A tryptophan on a loop of the target, a HicB-like antitoxin domain, offers a broad aromatic face to the antibody Fv studied here. The site also takes in strands bearing a second tryptophan and a helical surface rich in acidic side chains. Nothing here is measured at the bench: every structure and every effect on binding is a model's prediction.

Target: MKFAPKGKGSGVKSHIFKVVIEEDRFEDGRKAYHASCPALWGCHTWGHTAEEALANIQEAVELYVEDLRAAGEPIPVDPDRGAVEWPSPSVAINV

Starting design: VH: QVQLQQPGTDLVKPGASVKLSCKASGYGSTRRQIHWVKQRPGQGLEWIGNILPNSGTVNQNEKFKNKATLTVDKSSSTAYMHLSSLTSEDSAVYYCAIIKRGFFYWGQGTTLTVSS VL: DIVMTQSQKFMSTSVGDRVSVTCKASQNIYGSVAWYQQKPGQSPKALIYSVSNRLSGVPDRFTGSGSGTDFTLTISDVQSEDLTEYFCEQRLFPPTTFGGGTKLEIK

Computed backbone of the complex, before any changes:
Amino acid sequence: MKFAPKGKGSGVKSHIFKVVIEEDRFEDGRKAYHASCPALWGCHTWGHTAEEALANIQEAVELYVEDLRAAGEPIPVDPDRGAVEWPSPSVAINV
Amino acid sequence: QVQLQQPGTDLVKPGASVKLSCKASGYGSTRRQIHWVKQRPGQGLEWIGNILPNSGTVNQNEKFKNKATLTVDKSSSTAYMHLSSLTSEDSAVYYCAIIKRGFFYWGQGTTLTVSS
Amino acid sequence: DIVMTQSQKFMSTSVGDRVSVTCKASQNIYGSVAWYQQKPGQSPKALIYSVSNRLSGVPDRFTGSGSGTDFTLTISDVQSEDLTEYFCEQRLFPPTTFGGGTKLEIK
């Protein structure tokens, strides 16, 4: 008999999404960083640095997922597009 | 759910400036990018830019960099677009919008008339 | 900038007909196209995203198709309330750009 502790992680899942950050340029030659989430259609943002773009896409993904849940729609799980579900809480570190 | 409230009309004289507002309310409204779009009769839709309310970061269409300035007041959850040196070409409907599930969800729009 | 071209500004059709509104991107946008409907005096309303995905509540008579640079919104069995204006949009490459619009009119 598997008896999971009734710990705080029981029943909590993590949804992990690949993001893509690419250097881009405005028409005037200034650098920009375009960020997107391949598993979430239309989830794009920008930043003036890669760090800013990463922070912006994380917030956009969070809101996207919240909007899906509010609409009763499933959160995508698509390993080929980098969307996976982990059966417990998780922490991600970008190095 | 998020709602975007814009004044319905504004009438201004050529050469003046105007500050259009977009008040956001509802879940997540303080974290959502606010987009601005211009629509002149018969000219279709033109994206002006967006602003991230937490950081104040602006991404703007180069066509509008000398016309429009985007700001946000976080305490009132209100985004603003300042339009300067107004001419008749600035007469248009101006929408604010957010993105939900990949689509623009639009405010009701403000009809700006630049006329004497 | 990605130019989104709707080559026909006006199209004539009749209730019950099938009509196709086209949108051409100036370069490959990898299916990152959405379609909006706008009735007079109203803000745009989303219909189709990612080429062919219909939003909940949008009638089955609206279908989207296309790939690469060429995209089509098709309305089968046109109804009187469909005789209004349609825009395509891309958001893959900044700045976000829209087609110039196609207005469907009674024949």
């Amino acid at each position: 008999m598997k008896f999971a502790p009734k710990g705080k992680g029981s029943g909590v899942k993590s949804h992990i999404f690949k993001v893509v950050i690419e250097e881009d340029r405005f028409e005037d030659g200034r650098k920009a960083y375009h960020a997107s989430c391949p598993a979430l259609w239309g989830c794009h943002t920008w930043g003036h640095t890669a760090e800013e773009a990463l922070a912006n896409i994380q917030e956009a993904v969070e809101l996207y997922v919240e909007d899906l849940r509010a609409a009763g729609e499933p959160i995508p799980v698509d390993p080929d597009r980098g969307a996976v579900e982990w059966p417990s809480p998780s922490v991600a570190i970008n190095v | 759910q998020v709602q975007l409230q814009q004044p319905g009309t504004d009438l201004v004289k050529p050469g003046a400036s105007v500050k259009l507002s977009c008040k956001a309310s509802g879940y997540g409204s303080t974290r959502r990018q606010i987009h601005w779009v211009k629509q002149r009769p018969g000219q279709g839709l033109e994206w002006i830019g967006n602003i991230l309310p937490n950081s104040g970061t602006v991404n703007q269409n180069e066509k509008f960099k000398n016309k429009a300035t985007l700001t946000v007041d976080k305490s009132s959850s209100t985004a603003y677009m300042h339009l300067s040196s107004l001419t008749s070409e600035d007469s248009a409907v101006y929408y604010c919008a957010i993105i939900k599930r990949g689509f623009f969800y639009w405010g009701q729009g403000t009809t700006l008339t630049v006329s004497s | 900038d990605i130019v989104m071209t709707q080559s026909q500004k006006f199209m004539s059709t009749s209730v019950g007909d099938r009509v196709s509104v086209t949108c051409k991107a100036s370069q490959n946008i990898y299916g990152s196209v959405a379609w909006y409907q706008q009735k007079p005096g109203q803000s745009p309303k989303a219909l189709i995203y990612s080429v062919s995905n219909r939003l909940s509540g949008v009638p089955d008579r609206f279908t989207g198709s296309g790939s690469g640079t060429d995209f089509t919104l098709t309305i089968s069995d046109v109804q009187s309330e469909d005789l209004t204006e349609y825009f395509c949009e891309q958001r893959l490459f900044p700045p976000t750009t829209f087609g110039g619009g196609t207005k469907l009119e009674i024949k």

Numbering runs sequentially along each chain, with no antibody scheme. Binder residues are marked VH or VL, and unmarked residues belong to the target. Each step applies one or more swaps to the working design, the best one so far.

We begin with VH Asn59→Arg + VL Arg91→Trp. The asparagine rests on Trp46, and the old arginine only grazes Trp41, Gly42 and His44. Should the binder carry both swaps, its predicted affinity rises, so they enter the working design. VH Arg59 stays on Trp46 and adds a salt bridge to Asp24, while VL Trp91 packs against His44 and hydrogen-bonds to it through the backbone. Either could explain the gain.

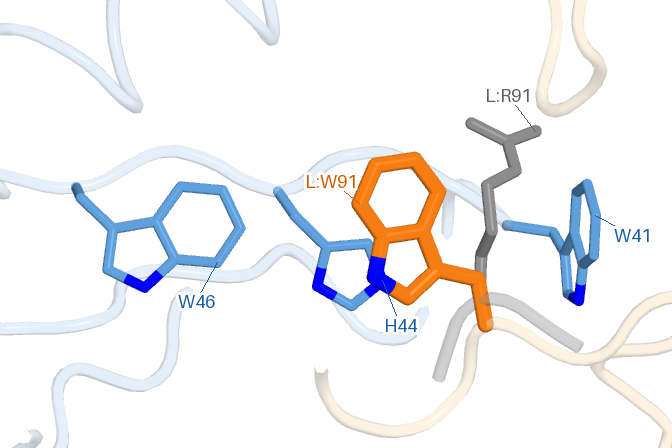
VL Arg91→Trp near Trp41, His44 and Trp46, with the old binder laid onto the new pose; old side chains are gray, new ones orange and target residues blue. The close-ups each come from a single predicted structure, whose polar contacts are dashed; the text counts only contacts that most of the models share.

Now take VH Arg59→Gln + VH Lys100→Arg + VH Gly102→Val + VL Glu89→Leu. VH Arg59 holds Asp24 and Trp46, and VH Lys100 lies against Asp67. The glycine and glutamate brush Trp41, the glycine also Gly42 and Tyr64. If these swaps were made, modelled binding would probably be badly compromised. No reliable complex emerges. Glutamine lacks the charge for a salt bridge and valine may crowd the loop, but the four effects cannot be separated.

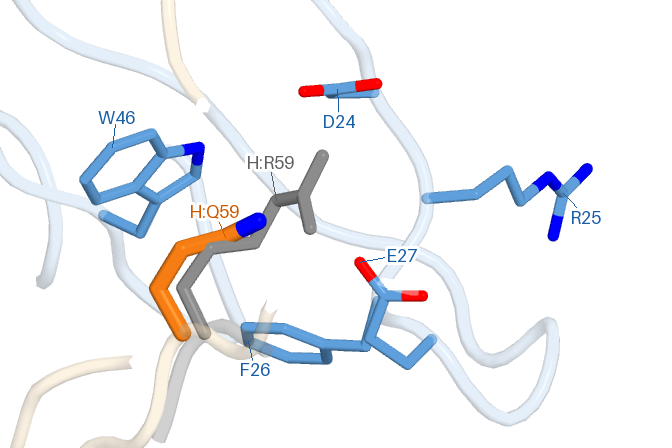
VH Arg59→Gln, with Asp24, Arg25, Phe26, Glu27 and Trp46.

In VH Asn54→Lys + VH Arg101→Ala + VL Ser50→Trp, the asparagine hardly reaches Glu59 and the serine hardly reaches Trp41. The arginine covers Asp67, Leu68 and Ala71 and makes a backbone hydrogen bond to Tyr64. If the trio goes ahead, the working design is predicted to be outperformed, and we adopt all three. VH Lys54 pairs with Glu59, and VL Trp50 packs on Trp41 and Arg81. VH Ala101 makes backbone bonds to Tyr64 and Asp67. Complementary charge and added aromatic surface plausibly both help.

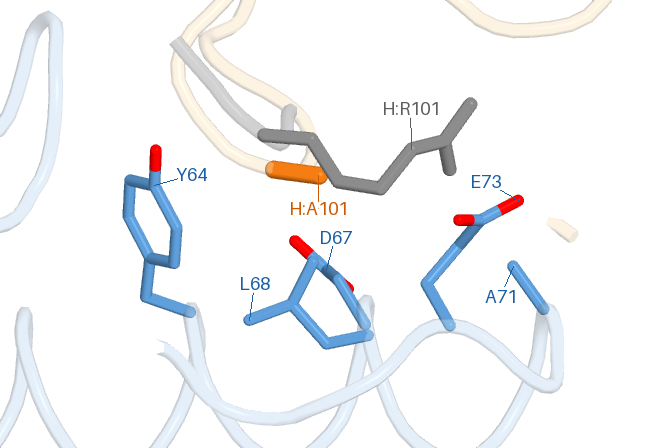
VH Arg101→Ala, with Tyr64, Asp67, Leu68, Ala71 and Glu73.

VH Thr57→Ile changes a residue in loose contact with Trp46, His48 and Glu52. In the computation, this swap strengthens binding, and it is kept. Isoleucine packs against all of these and Phe26 too. A larger, nonpolar side chain seems to fill this largely aromatic patch better than threonine does.

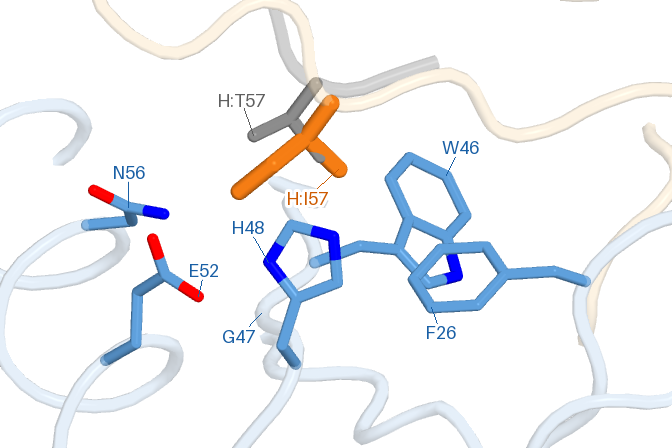
VH Thr57→Ile, with Phe26, Trp46, Gly47, His48, Glu52 and Asn56.

VH Arg32→Phe concerns an arginine that lies on Leu63 and forms a salt bridge with Asp67. Should the binder carry it, its expected affinity falls steeply. The model cannot place the variant with confidence. Phenylalanine might suit the leucine, but it offers the aspartate no charge, which is the likely problem.

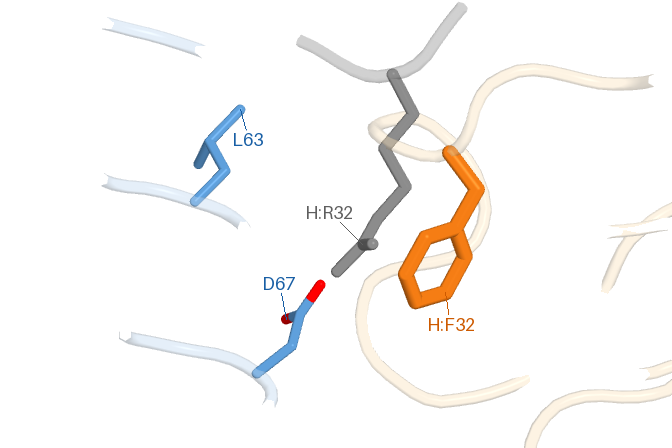
VH Arg32→Phe, with Leu63 and Asp67.

VH Arg59→Asn + VL Trp50→Ser restores two starting residues. The arginine engages Asp24 and Trp46, the tryptophan Trp41 and Arg81. If both reversions were made, predicted binding would suffer, so the working design stands. Asparagine keeps Trp46 but loses the salt bridge, and serine only skims Trp41. New backbone bonds elsewhere, to Tyr64 and Arg81, apparently fail to compensate.

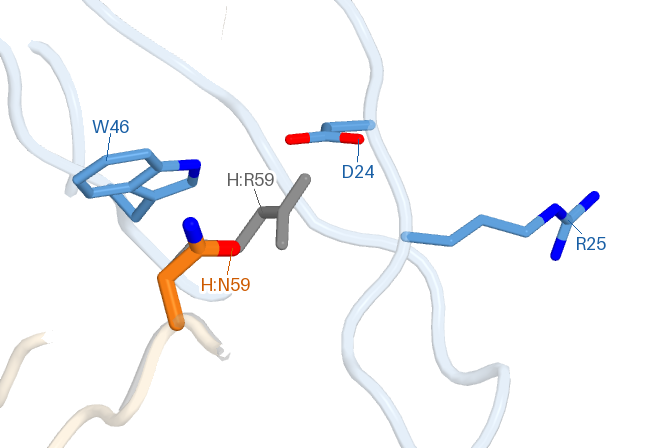
VH Arg59→Asn, with Asp24, Arg25 and Trp46.

VL Ser32→Trp + VL Val33→Met alters two residues at the fringe of Trp41. If the pair goes ahead, the working design is roughly matched in predicted binding, and we leave it as it is. The tryptophan packs on Pro38 and Trp41, while methionine remains peripheral. Extra contact, then, need not bring a gain.

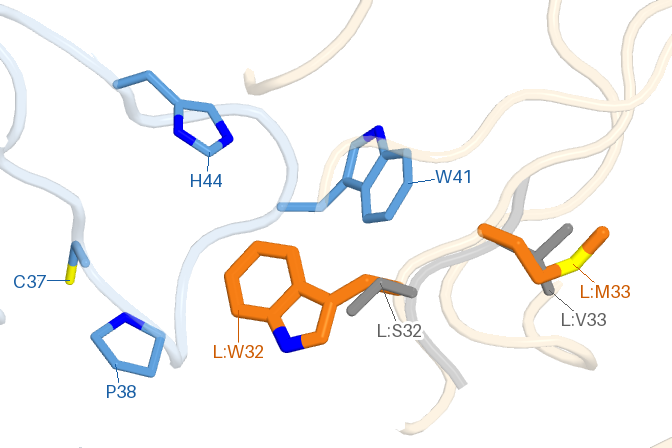
VL Ser32→Trp + VL Val33→Met, with Cys37, Pro38, Trp41 and His44.

VH Asn50→Tyr enlarges a residue that sits against Trp46. The swap is computed to weaken binding and is dropped. Tyrosine keeps that packing and even hydrogen-bonds to the Trp46 backbone, but VH Gln33 loses its packing on Thr45. The bulky ring may unsettle its neighbours.

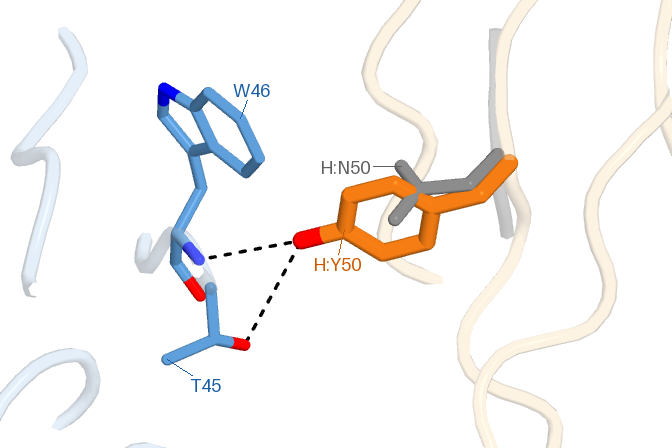
VH Asn50→Tyr, with Thr45 and Trp46.

Consider VH Arg31→His + VH Arg32→Ser + VL Tyr49→Gly. Both arginines lie on Leu63, pairing with Glu66 and Asp67 respectively, and the framework tyrosine packs on Trp41. Should the binder carry all three, its modelled affinity drops sharply. No convincing binding mode is found. Removing charge from the acidic helix and a ring from beside Trp41 could each be costly.

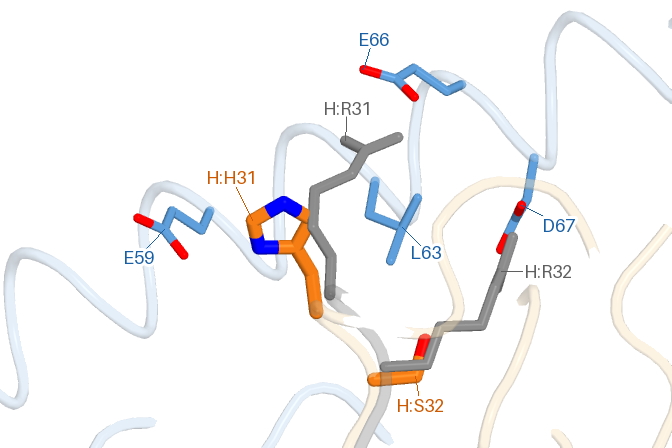
VH Arg31→His + VH Arg32→Ser laid onto the earlier design's pose, with Glu59, Leu63, Glu66 and Asp67.

VH Arg59→Asn + VH Lys100→Gly replaces the arginine on Asp24 and Trp46 and the lysine on Asp67. If this were done, predicted binding would be severely impaired. The complex becomes too uncertain to read. Since the same asparagine did less harm alongside VL Trp50→Ser, suspicion also falls on losing the lysine.

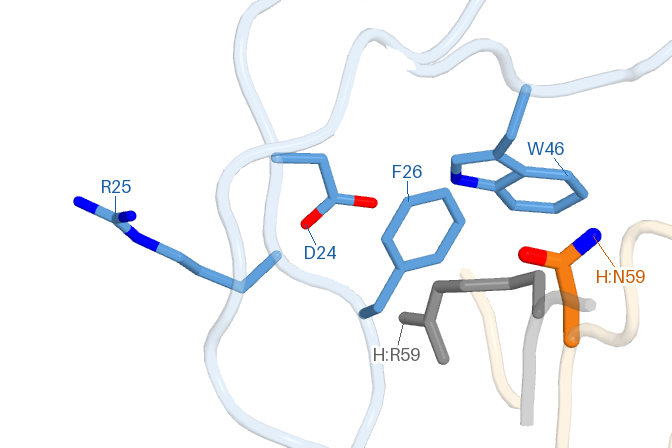
VH Arg59→Asn, with Asp24, Arg25, Phe26 and Trp46.

VH Arg59→Leu + VH Gly102→Ser changes that same arginine and the glycine skirting Trp41, Gly42 and Tyr64. If these go ahead, the working design is predicted to remain by far the better binder. The variant finds no dependable pose. Leucine cannot pair with Asp24, and even a small side chain may be unwelcome in place of the glycine.

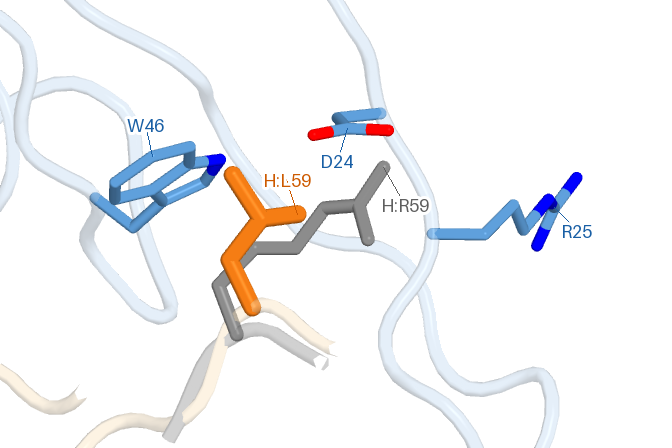
VH Arg59→Leu laid onto the earlier design's pose, with Asp24, Arg25 and Trp46.

In VH Arg32→His + VL Pro94→Leu, the arginine starts on Leu63 and Asp67, the proline on His34 and Trp46. The calculation has this pair weakening binding greatly. Leucine keeps the proline's partners, and histidine keeps Leu63 but trades the salt bridge for a hydrogen bond. Bonds from VH Tyr27 to Glu66 and VH Ala101 to Asp67 also vanish. As with phenylalanine, lost charge is a likely cause, though the proline swap may contribute.

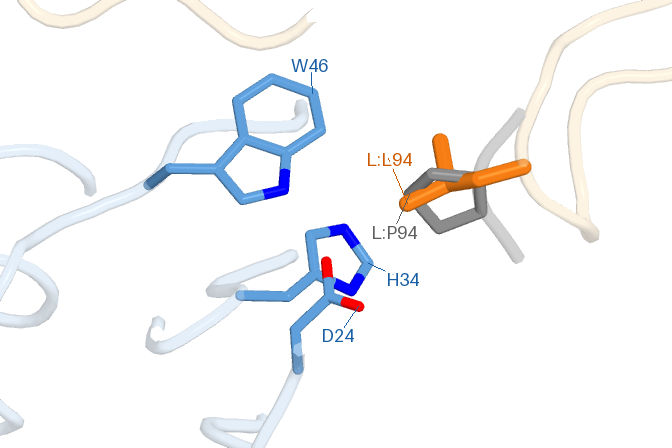
VL Pro94→Leu, with Asp24, His34 and Trp46.

Next comes VH Ala101→Arg + VL Val33→Leu. The alanine now touches Leu68 and makes a backbone bond to Asp67, and the valine just reaches Trp41. Should the binder carry both, its predicted affinity holds about steady, and neither is adopted. Arginine spreads over Asp67, Leu68 and Ala71 and forms a salt bridge with Glu73, while VL Ser56 loses its bond to that glutamate. Leucine stays marginal. The long side chain appears optional at VH position 101.

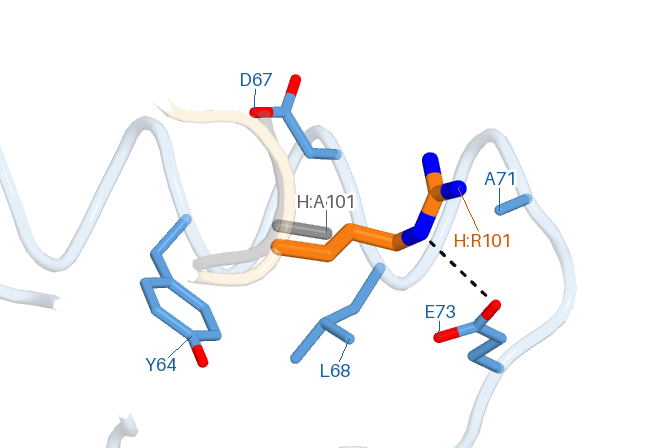
VH Ala101→Arg, with Tyr64, Asp67, Leu68, Ala71 and Glu73.

VH Gln33→Phe + VH Arg59→Asn involves a glutamine that packs on Thr45 and hydrogen-bonds to the His44 backbone, plus the arginine on Asp24 and Trp46. If the two were swapped, computed binding would deteriorate badly. No trustworthy arrangement results. Phenylalanine's side chain cannot make the hydrogen bond, which may compound the loss of the arginine's charge.

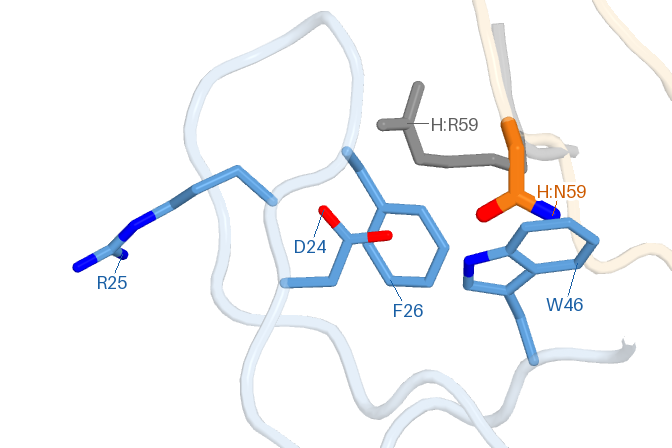
VH Arg59→Asn laid onto the earlier design's pose, with Asp24, Arg25, Phe26 and Trp46.

VH Gln33→His + VL Gly31→Glu changes the same glutamine, on His44 and Thr45, and a glycine with no lasting target contact. If this goes ahead, the working design is expected to be surpassed, so both swaps are carried forward. Histidine hydrogen-bonds to Thr45 and packs on Thr45 and Trp46, and glutamate forms a salt bridge with Arg81. A ring that remains polar may suit this strand, though the new charge pair could equally be responsible.

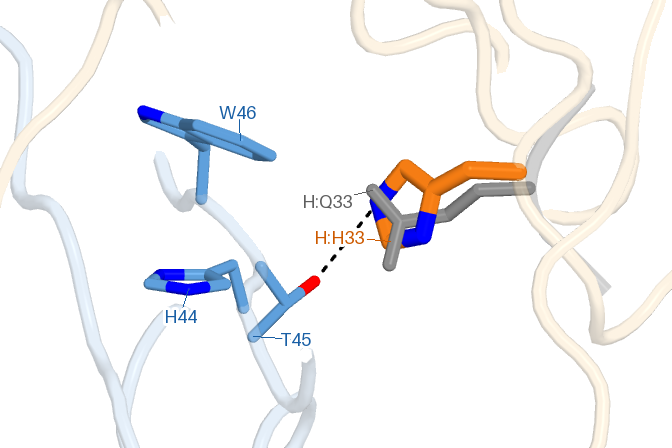
VH Gln33→His, with His44, Thr45 and Trp46.

Now consider VH Phe103→Leu + VL Leu92→Ser + VL Phe93→Gly + VL Pro95→Leu. The VH phenylalanine packs on Trp41 and the VL one on Glu22; the old leucine grazes His44, and the proline has no steady partner. Together the swaps are predicted to strengthen binding, and all are kept. The new residues touch the target little or not at all, yet VL Trp91 gains Trp41 and VL Pro94 gains Asp24. Perhaps the reshaped CDR-L3 loop seats those neighbours better.

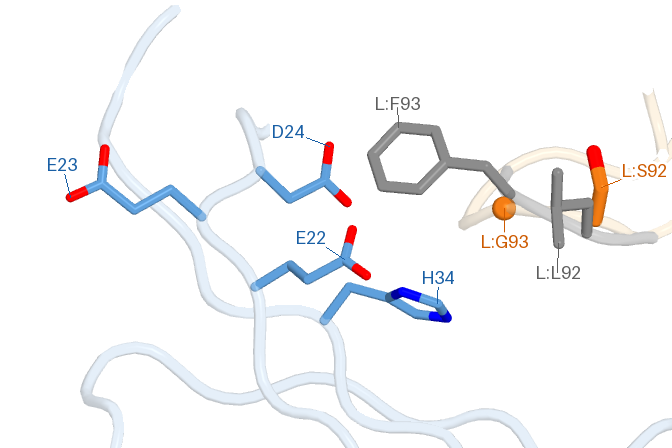
VL Phe93→Gly + VL Leu92→Ser, with Glu22, Glu23, Asp24 and His34.

In VH Ile99→Thr + VL Thr96→Ile, the old isoleucine brushes Gly42 and Asp67, and the old threonine has no steady target contact. Should the binder carry these, its predicted affinity climbs, and both are retained. Neither new residue keeps hold of the target, and small gains elsewhere come with small losses. The contacts do not explain this result.

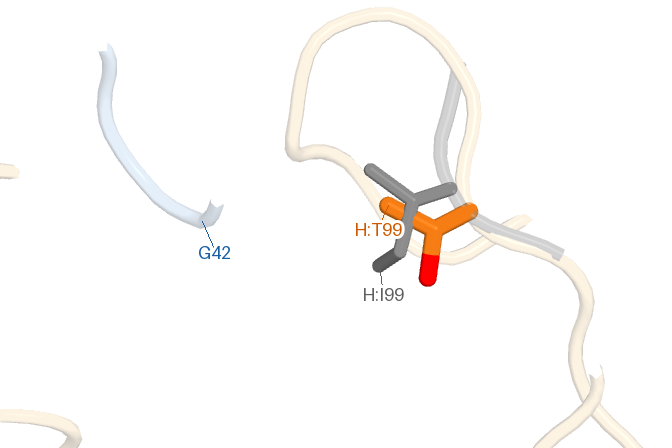
VH Ile99→Thr, with Gly42.

This design is the best overall, with a confidently modelled interface and far stronger predicted binding than the start.

Final design: VH: QVQLQQPGTDLVKPGASVKLSCKASGYGSTRRHIHWVKQRPGQGLEWIGNILPKSGIVRQNEKFKNKATLTVDKSSSTAYMHLSSLTSEDSAVYYCAITKAGLFYWGQGTTLTVSS VL: DIVMTQSQKFMSTSVGDRVSVTCKASQNIYESVAWYQQKPGQSPKALIYWVSNRLSGVPDRFTGSGSGTDFTLTISDVQSEDLTEYFCEQWSGPLITFGGGTKLEIK

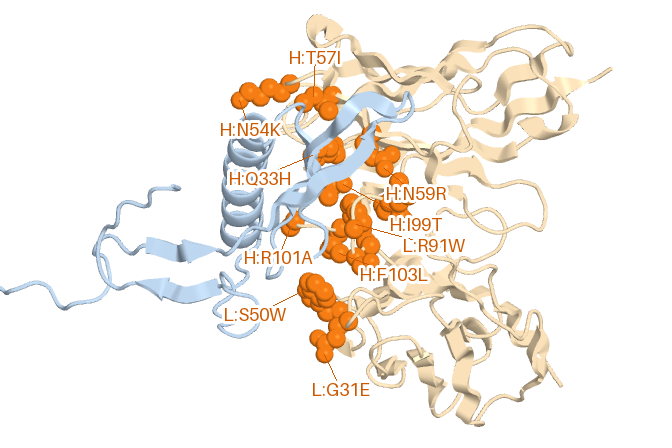
The final complex, with the target pale blue, the binder pale orange and side chains that differ from the start as orange spheres.

For this target, the predictions favor positive charge facing the acidic residues. The clearest case is VH Arg32, which lies on Leu63 and pairs with Asp67. VH Arg59 at Asp24, VH Lys54 at Glu59 and VH Lys100 at Asp67 fit the pattern, although none is tested alone. At Arg81 the polarity reverses, and VL Glu31 supplies the partner.

Around Trp41 and His44, the favored design places aromatic rings: VL Tyr49, VL Trp50 and VL Trp91. The patch of Phe26, Trp46 and His48 prefers nonpolar VH Ile57 to threonine, with VH Asn50 and VL Pro94 also resting on Trp46. Thr45 is met by a side chain that can both pack and hydrogen-bond, VH His33. At VH position 101, alanine and its backbone bonds appear sufficient.

The predictions argue against neutral replacements for VH Arg32 or VH Arg59 and against a bulky tyrosine at VH position 50. More tentatively, they discourage changing VH Lys100 or VH Gly102, each tried only alongside the loss of VH Arg59. Added bulk at VL positions 32 and 33 brings no predicted benefit.